The target was a C_GCAxxG_C_C family protein from Lentisphaerota. Its binding site combined helical surface with several loops and was rich in lysine, with small hydrophobic and glycine-bearing patches in between.

Target sequence: MNKAVELFTAVPKMHNCAQAVAAGCGADENLVKELSCCGGGKAPGGRCGALHGALLFVPPEKHEVVIREFVNAAGSESCREIKTGTPPFPCSECVRCAAELVEKYR

Starting design, a 92-residue minibinder: NNLDEKYIRKGGRPLTKKDYRDFVEDYAEIIASGDAELYQQLMDVMEYAMFSYDGEATLKTYFSDAEVDRLIEYKNNFQFDKLFAYLAKLLQ

Here is the predicted structure of the unmutated complex.
């Protein structure tokens, strides 16, 4: 069971994609709160928030491989390109992919 | 009902006041229906289409900086009932 996806898809919504990945990976409440502004491509560089949250838990030397594997699944690291690309890649799948990559490479 | 196609436009055409009114109506309908899948889709679309940097820039073409900041605060605190009620008020 993927905790990050569970948090992201809860009704009512209480986590954006970055917060869901971070919380699902064990971030404390302060870090989760700091990520409230990181959805919708507002993470640094326009990066997908789910990927941004994941990289906080991945050693820097693994960032390149995590980004590459995320891009293979989602089509881009850019939120704008993911949201406007073809085929569609839902935000919940970005969260799932990002959280799985943390599990694999942390 | 594919809310991505309705609100996320290839080529980047900005949202209009009609689009914001449609968002308000869609929120009310989806809340009334209890459809969790449409709820999730609407929340995802709103965050990108309305509250990306480009989305916020578009809001600022219609509303004051203070009004947009209040919408952003509601979004960041997950106060969506307040967000859409306030947006409806601004569109009157």
């Amino acid at each position: 069971m993927n905790k990050a996806v569970e948090l992201f898809t809860a009704v009512p919504k209480m986590h954006n994609c970055a917060q869901a990945v971070a919380a699902g990976c064990g971030a404390d409440e302060n870090l989760v709160k700091e990520l409230s502004c990181c959805g919708g491509g507002k993470a640094p560089g326009g990066r997908c928030g789910a990927l941004h949250g994941a990289l906080l838990f991945v050693p820097p030397e693994k960032h390149e491989v995590v980004i590459r594997e995320f891009v293979n699944a989602a089509g881009s690291e850019s939120c704008r390109e993911i949201k406007t690309g073809t085929p569609p890649f839902p935000c919940s799948e970005c969260v799932r992919c990002a959280a799985e990559l943390v599990e694999k490479y942390r | 009902n594919n809310l991505d196609e309705k609100y996320i436009r290839k080529g980047g055409r900005p949202l209009t006041k009609k689009d914001y009114r449609d968002f308000v109506e869609d929120y009310a309908e989806i809340i009334a229906s209890g459809d969790a899948e449409l709820y999730q889709q609407l929340m995802d679309v709103m965050e990108y289409a309305m509250f990306s940097y480009d989305g916020e820039a578009t809001l600022k073409t219609y509303f004051s900086d203070a009004e947009v900041d209040r919408l952003i605060e509601y979004k960041n605190n997950f106060q969506f009932d307040k967000l859409f009620a306030y947006l409806a008020k601004l569109l009157q």

All structures and binding outcomes described here were computed, and none was measured. The binder's third helix, which included Tyr39, Asp44, Glu47 and Tyr48, lay across the site, while its Glu56 and Phe78 reached target Lys42 and the loop around target Met14, respectively. Each round applied swaps to the working design, meaning the best binder so far, and was judged against it.

Round 1 made the swaps D44W+N76H. Binder Asp44 had rested against target Phe8 and Cys91, and binder Asn76 against target Ser36. The pair was predicted to be very harmful and was dropped. Trp44 kept the target's Cys91 but lost its Phe8, while His76 stayed on target Ser36. A bulky indole may have fitted poorly where a short acid had been, although the two swaps could not be separated.

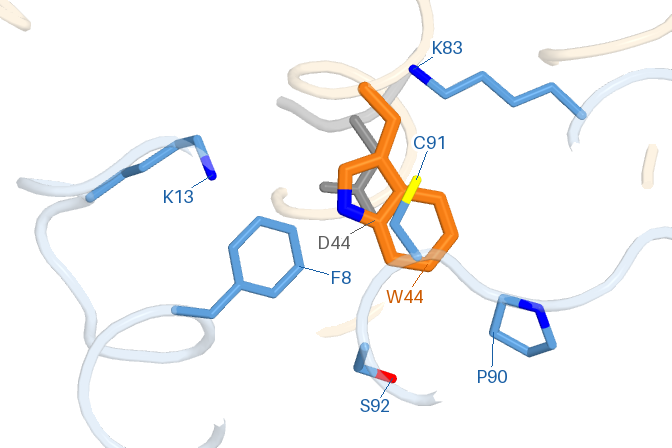
D44W near target Phe8 and Cys91, with the old side chain in gray, the new one in orange and target residues in blue. Each close-up shows one of several predicted models, with close polar atoms joined by dashes; the text goes by what most predictions agree on, which may be fewer bonds.

Round 2 tried Q40N, shortening a binder glutamine that lay against target Thr9. The change was predicted to be harmless but no improvement, so it was not kept. Asn40 held that contact and added a hydrogen bond to the same residue's backbone, and binder Asp44 formed a salt bridge with target Lys13. Either amide length apparently suited this spot.

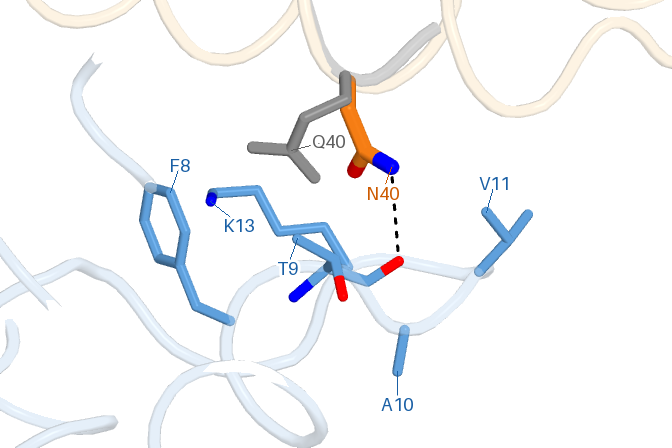
Q40N beside target Phe8, Thr9 and Ala10.

In round 3 the swaps were Y39D+Q40S. Binder Tyr39 had covered target Val11, Pro12 and Lys13 and hydrogen-bonded to the lysine's backbone, while binder Gln40 had touched target Thr9. The combination was predicted to be severely harmful. Asp39 reached only target Val11, which Ser40 merely grazed. Both side chains were probably too short to cover this surface, and new hydrogen bonds from binder Arg9 to target Gly85 and Thr86 did not compensate.

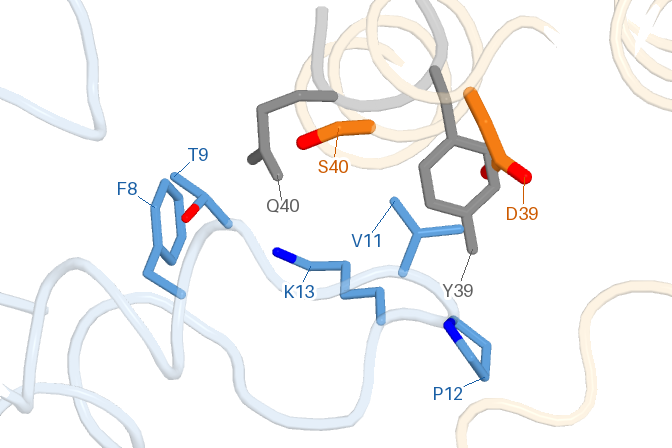
Y39D+Q40S with target Thr9, Val11, Pro12 and Lys13.

Round 4 applied Y39F alone, removing just the hydroxyl from the binder tyrosine that spanned target Val11 to Lys13. This was predicted to be harmful. Phe39 still leaned on target Lys13, but the backbone hydrogen bond and the contacts with target Val11 and Pro12 were gone. The hydroxyl therefore seemed to anchor the ring along the loop.

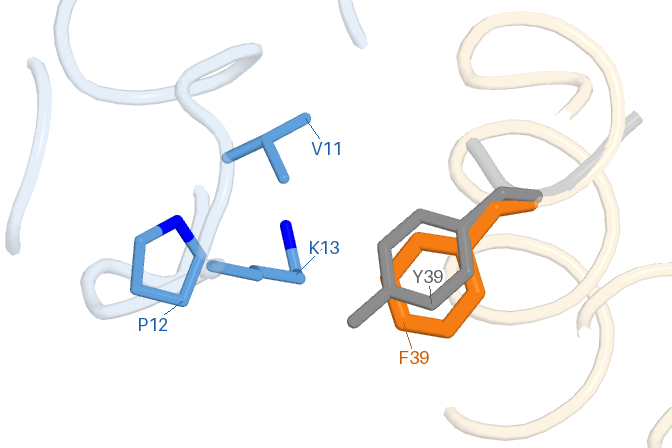
Y39F against target Val11, Pro12 and Lys13.

Round 5 combined R13K+F78N, both in binder loops. Arg13 had no lasting contact with the target, whereas Phe78 nestled among target Lys13, Met14, His15 and Gln19. Together the swaps were predicted to be harmful. The binder's new Lys13 stayed clear of the target, and Asn78 touched only target Met14, hydrogen-bonding to its backbone. Lost aromatic coverage was a plausible cause, though not an isolated one. Binder Arg9 meanwhile gained hydrogen bonds to the backbone of target Lys83 and Thr84.

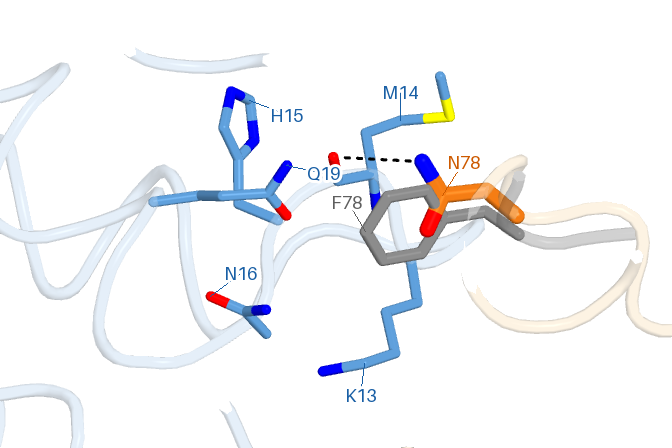
F78N with target Lys13, Met14, His15 and Gln19.

D44E+K75Q followed in round 6. Binder Asp44 had sat on target Phe8 and Cys91, and binder Lys75 had only brushed target Ser36. The prediction was that the pair would be harmful. Glu44 preserved the aspartate's contacts and Gln75 made no consistent ones, so the contacts offered little explanation.

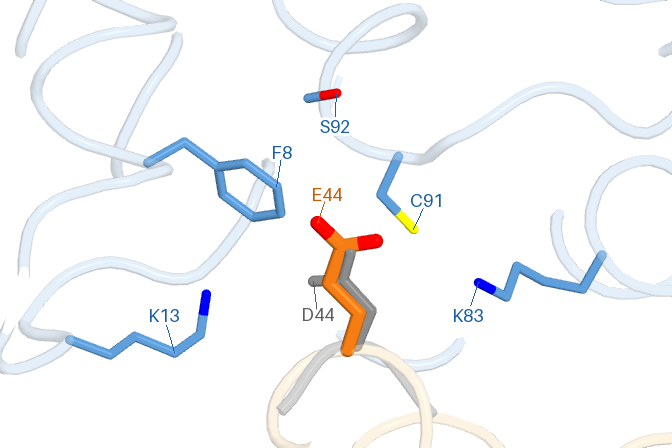
D44E near target Phe8, Lys13 and Cys91.

Round 7 introduced K10R at a binder loop position that had no persistent contact with the target. The swap was predicted to be helpful and entered the working design. Arg10 did not engage the target either, but neighboring binder Arg9 now lay on target Thr84 and hydrogen-bonded to the backbone of target Lys83 and Thr84. The benefit may have been indirect, through the shape of the loop. The same Arg9 contacts had appeared in round 5, however, so they did not guarantee a gain.

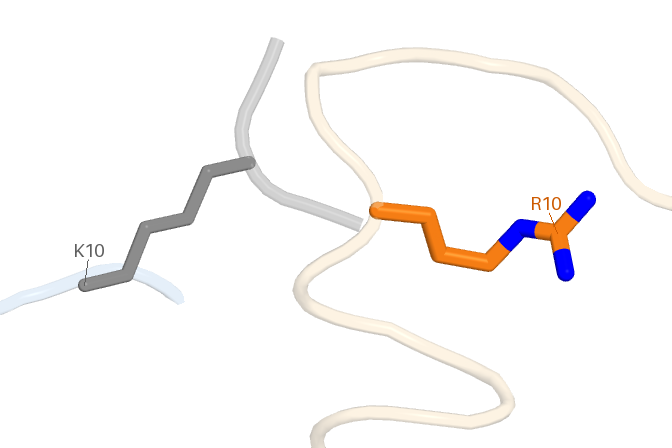
K10R, with the old binder laid onto the new pose and no target residue close enough to be drawn.

Round 8 paired Y39F+E56K, altering the binder tyrosine on target Val11 to Lys13 and the binder glutamate that formed a salt bridge with target Lys42. The result was predicted to be very harmful. Neither new residue held a stable contact, and binder Tyr53 also left target Lys42. Y39F had been unfavorable alone, and placing a positive charge by a target lysine probably added to the damage.

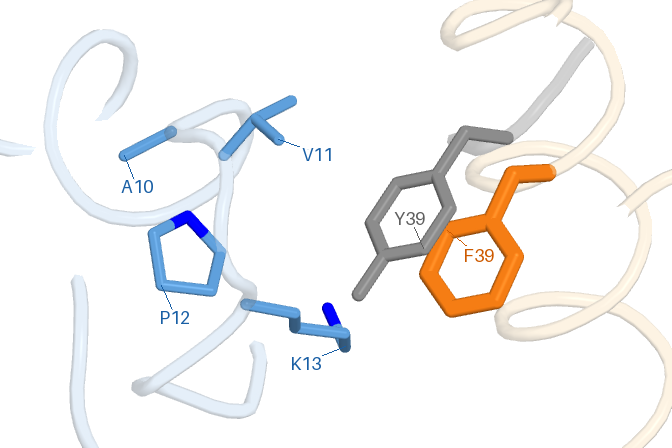
Y39F with target Ala10, Val11, Pro12 and Lys13.

The swaps in round 9 were D4E+F78Y. Binder Asp4 had scarcely reached target Lys83, and binder Phe78 had lain on target Lys13, Met14, His15 and Gln19. This pair was predicted to be harmful. Yet Glu4 formed a salt bridge with target Lys83, and Tyr78 kept the ring's contacts while hydrogen-bonding to target Gln19 and the backbone of target Asn16. The contacts did not account for the outcome, although polar groups can cost more to strip of water than their new bonds return.

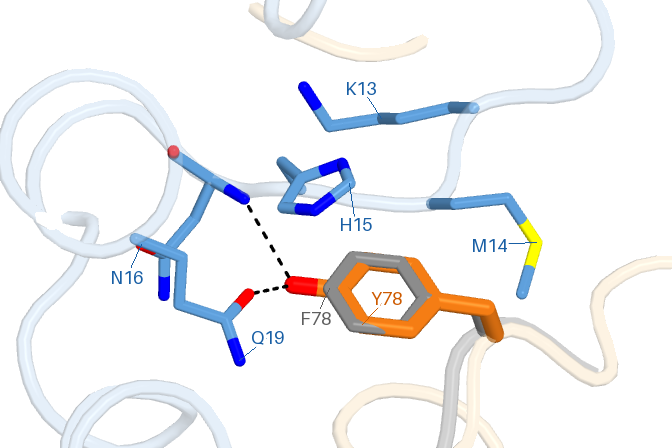
F78Y among target Lys13, Met14, His15, Asn16 and Gln19.

Round 10 tested Y53Q+E56D in the binder's fourth helix, where Tyr53 pressed on target Lys42 and Glu56 paired with its charge. The swaps were predicted to be helpful, and both joined K10R in the working design. Asp56 kept the salt bridge, Gln53 only skimmed the lysine, and the backbone of binder Phe51 gained a hydrogen bond to it. A smaller neighbor and a shorter acid may have seated target Lys42 better, even though the like charge of binder Lys75 now lay close by. Neither swap could be credited alone.

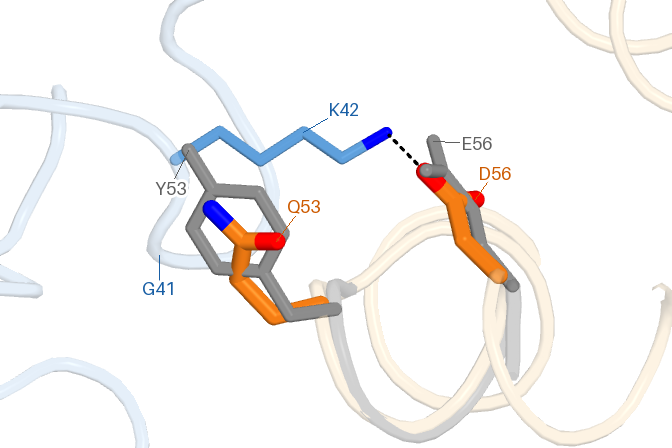
Y53Q+E56D beside target Gly41 and Lys42.

Round 11 made D54V+D56N, replacing the binder aspartates that formed salt bridges with target Arg80 and Lys42, respectively. These swaps were predicted to be harmful. Val54 made no lasting contact, and Asn56 retained only a hydrogen bond to target Lys42. Losing charge complementarity with these basic residues was the likely reason.

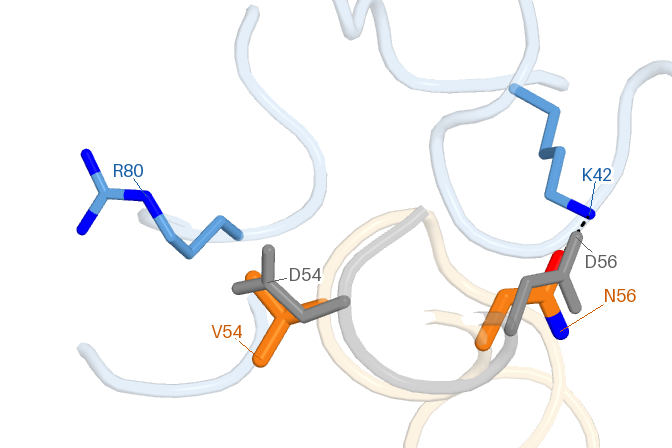
D54V+D56N with target Lys42 and Arg80.

In round 12, D56N+I72M changed the binder aspartate paired with target Lys42 and a binder isoleucine at the fringe of that lysine. The predicted effect was again harmful. Met72 remained just as peripheral, and Asn56 once more traded the salt bridge for a hydrogen bond. With round 11, this suggested a preference for negative charge at binder position 56, though D56N was never tested alone.

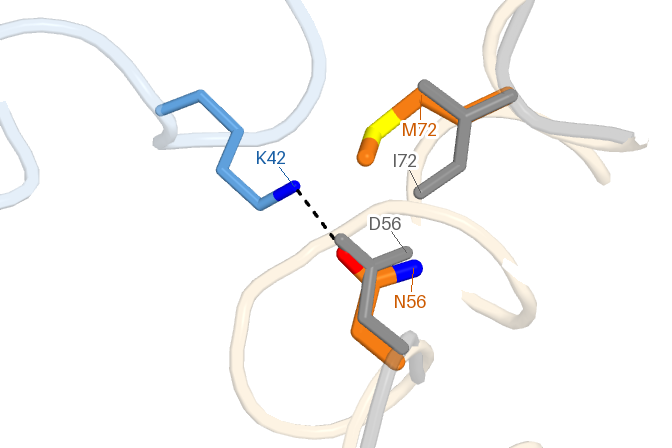
D56N+I72M around target Lys42.

Round 13 took the hydroxyls from two binder tyrosines with Y39F+Y48F. Tyr39 had bound the target loop at Val11 to Lys13, and Tyr48 had rested on target Cys79, Arg80 and Lys83. The double swap was predicted to be harmful. Phe48 kept its predecessor's contacts, but Phe39 hardly met target Lys13, and binder Arg9 lost its hydrogen bond to target Lys83. Given round 4, Y39F could have sufficed to explain the result, leaving the role of the Tyr48 hydroxyl open.

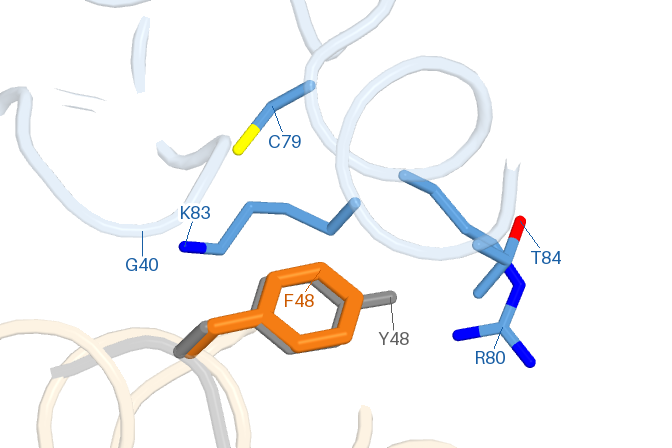
Y48F against target Cys79, Arg80 and Lys83.

Round 14 examined F51N, at a binder residue whose backbone hydrogen-bonded to target Lys42. This single swap was predicted to be severely harmful. Asn51 kept that bond and added another to the lysine through its side chain, so the contacts did not explain the loss. The phenyl ring may have supported the binder's own fold, a role that a small polar residue would fill poorly.

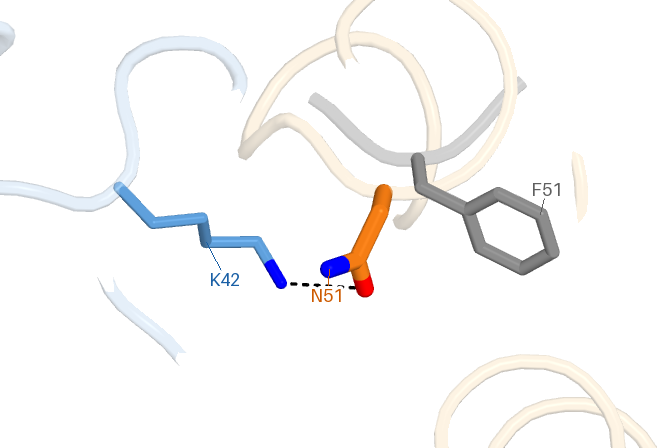
F51N next to target Lys42.

D44E+F51Y made up round 15, changing the binder aspartate on target Phe8 and Cys91 and the binder phenylalanine whose backbone held target Lys42. The pair was predicted to be harmful. Both new residues reproduced the old contacts, leaving the cause unclear. As in round 6, the longer acid might have fitted less well, but the added hydroxyl could also have been responsible.

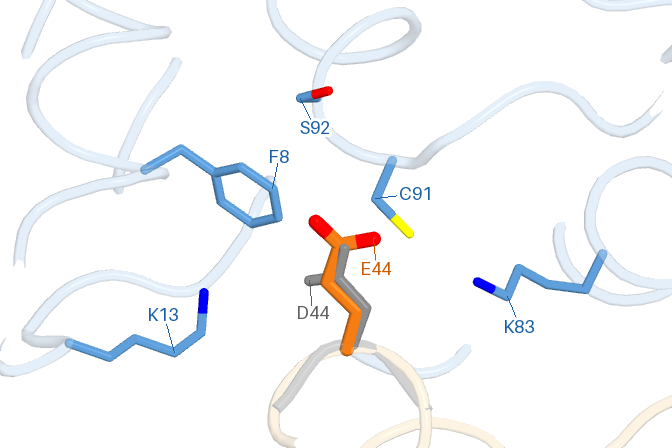
D44E with target Phe8, Lys13 and Cys91.

Round 16 brought together Q40N+A57K. Binder Gln40 had touched target Thr9, while binder Ala57 had no regular partner on the target. The swaps were predicted to be harmless, without any gain, and were not adopted. Asn40 again hydrogen-bonded to the backbone of target Thr9, and binder Asp44 again paired with target Lys13. Lys57 stayed off the target, which probably explained why it was tolerated.

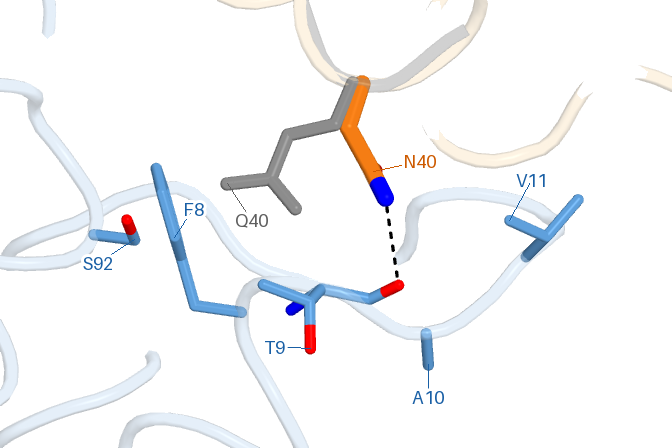
Q40N near target Phe8, Thr9 and Ala10.

Round 17 used E47Q to neutralize the binder glutamate lying on target Gly39. Although nearly the same in shape, the replacement was predicted to be very harmful. Gln47 touched target Gly39 and Gly40, while binder Tyr39 slipped off target Pro12. No salt bridge had been evident for Glu47, so the contacts left the size of the effect unexplained. Its charge may have complemented the generally basic site.

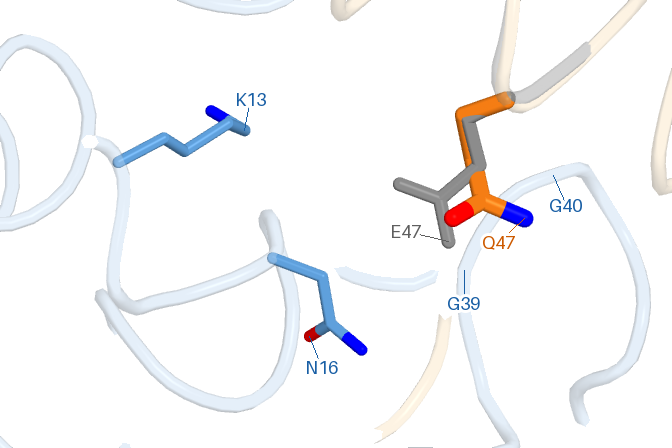
E47Q with target Lys13, Asn16, Gly39 and Gly40.

Round 18 tried N76D, placing a charge on the binder residue that rested against target Ser36. The swap was predicted to be harmless but brought no advantage, and Asn76 was retained. Asp76 made the same contact, suggesting that this spot accepted a small polar side chain with or without a negative charge.

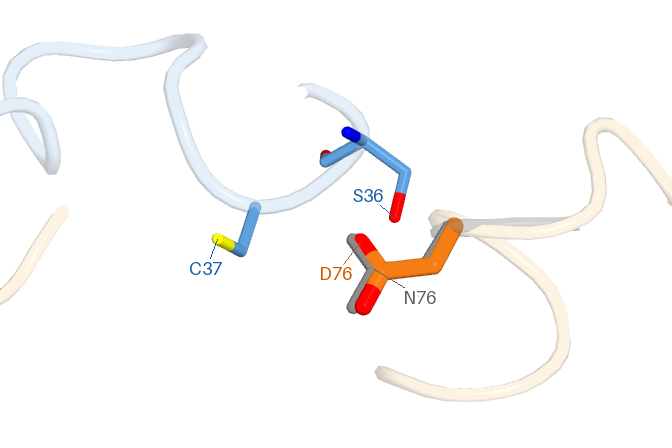
N76D beside target Ser36 and Cys37.

Round 19 applied R9L+D44Q. Binder Arg9 had lain on target Thr84 and hydrogen-bonded to the backbone of target Lys83, Thr84 and Gly85, while binder Asp44 had touched target Phe8 and Cys91. The combination was predicted to be severely harmful. Leu9 only glanced off target Lys83 and Thr84, and Gln44 lost target Cys91. A leucine side chain cannot donate hydrogen bonds, which probably mattered, but the loss of the acid may also have contributed.

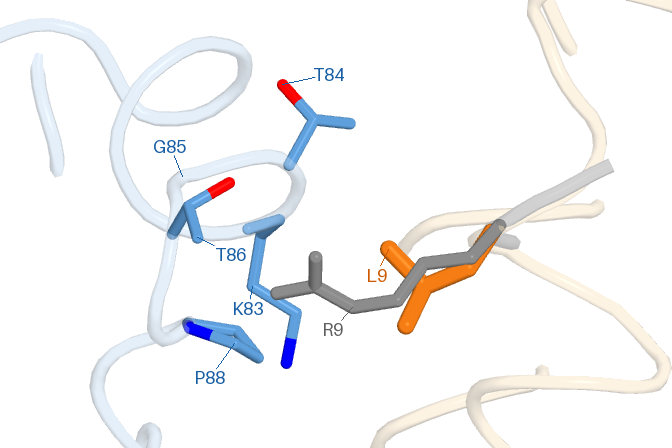
R9L near target Lys83, Thr84, Gly85 and Thr86.

The best design overall was that of round 10, carrying K10R+Y53Q+E56D. It was predicted to bind better than the starting design, and its interface was modelled with confidence.

Final design: NNLDEKYIRRGGRPLTKKDYRDFVEDYAEIIASGDAELYQQLMDVMEYAMFSQDGDATLKTYFSDAEVDRLIEYKNNFQFDKLFAYLAKLLQ

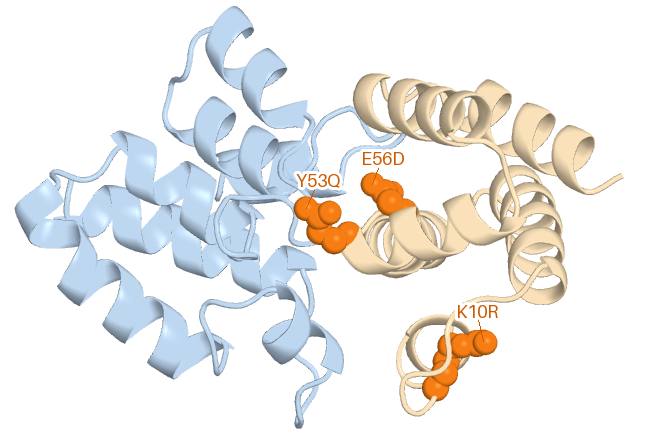
The final complex, with the target in pale blue, the binder in pale orange and the side chains that differ from the start as orange spheres.

Against this target, the predictions favored a binder that met the basic site with acids and covered its loops with aromatic rings. Single swaps gave the clearest support to binder Tyr39, with its hydroxyl at the backbone of target Lys13, to negatively charged Glu47 over target Gly39, and to Phe51 rather than a small polar residue beside target Lys42. They also favored Arg10 in the binder loop, apparently through an indirect effect.

Combined swaps pointed less directly to binder Asp56, accompanied by Gln53, at target Lys42, and to binder Asp54 at target Arg80. They likewise supported keeping short, acidic Asp44 by target Phe8 and Cys91, Phe78 on the target loop around Met14, and Arg9 as a hydrogen-bond donor to the target backbone from Lys83 to Gly85. Binder Tyr48 lay on target Cys79, Arg80 and Lys83, and binder Met43 and Phe80 on target Lys13, but their requirements were not established. Binder position 40 accepted glutamine or asparagine, and position 76 asparagine or aspartate.

The changes to avoid, according to the predictions, were neutralizing or reversing the interface acids, removing the Tyr39 hydroxyl, and trading aromatic rings for small polar groups. Extra hydrogen bonds or salt bridges were not in themselves a sign of stronger predicted binding.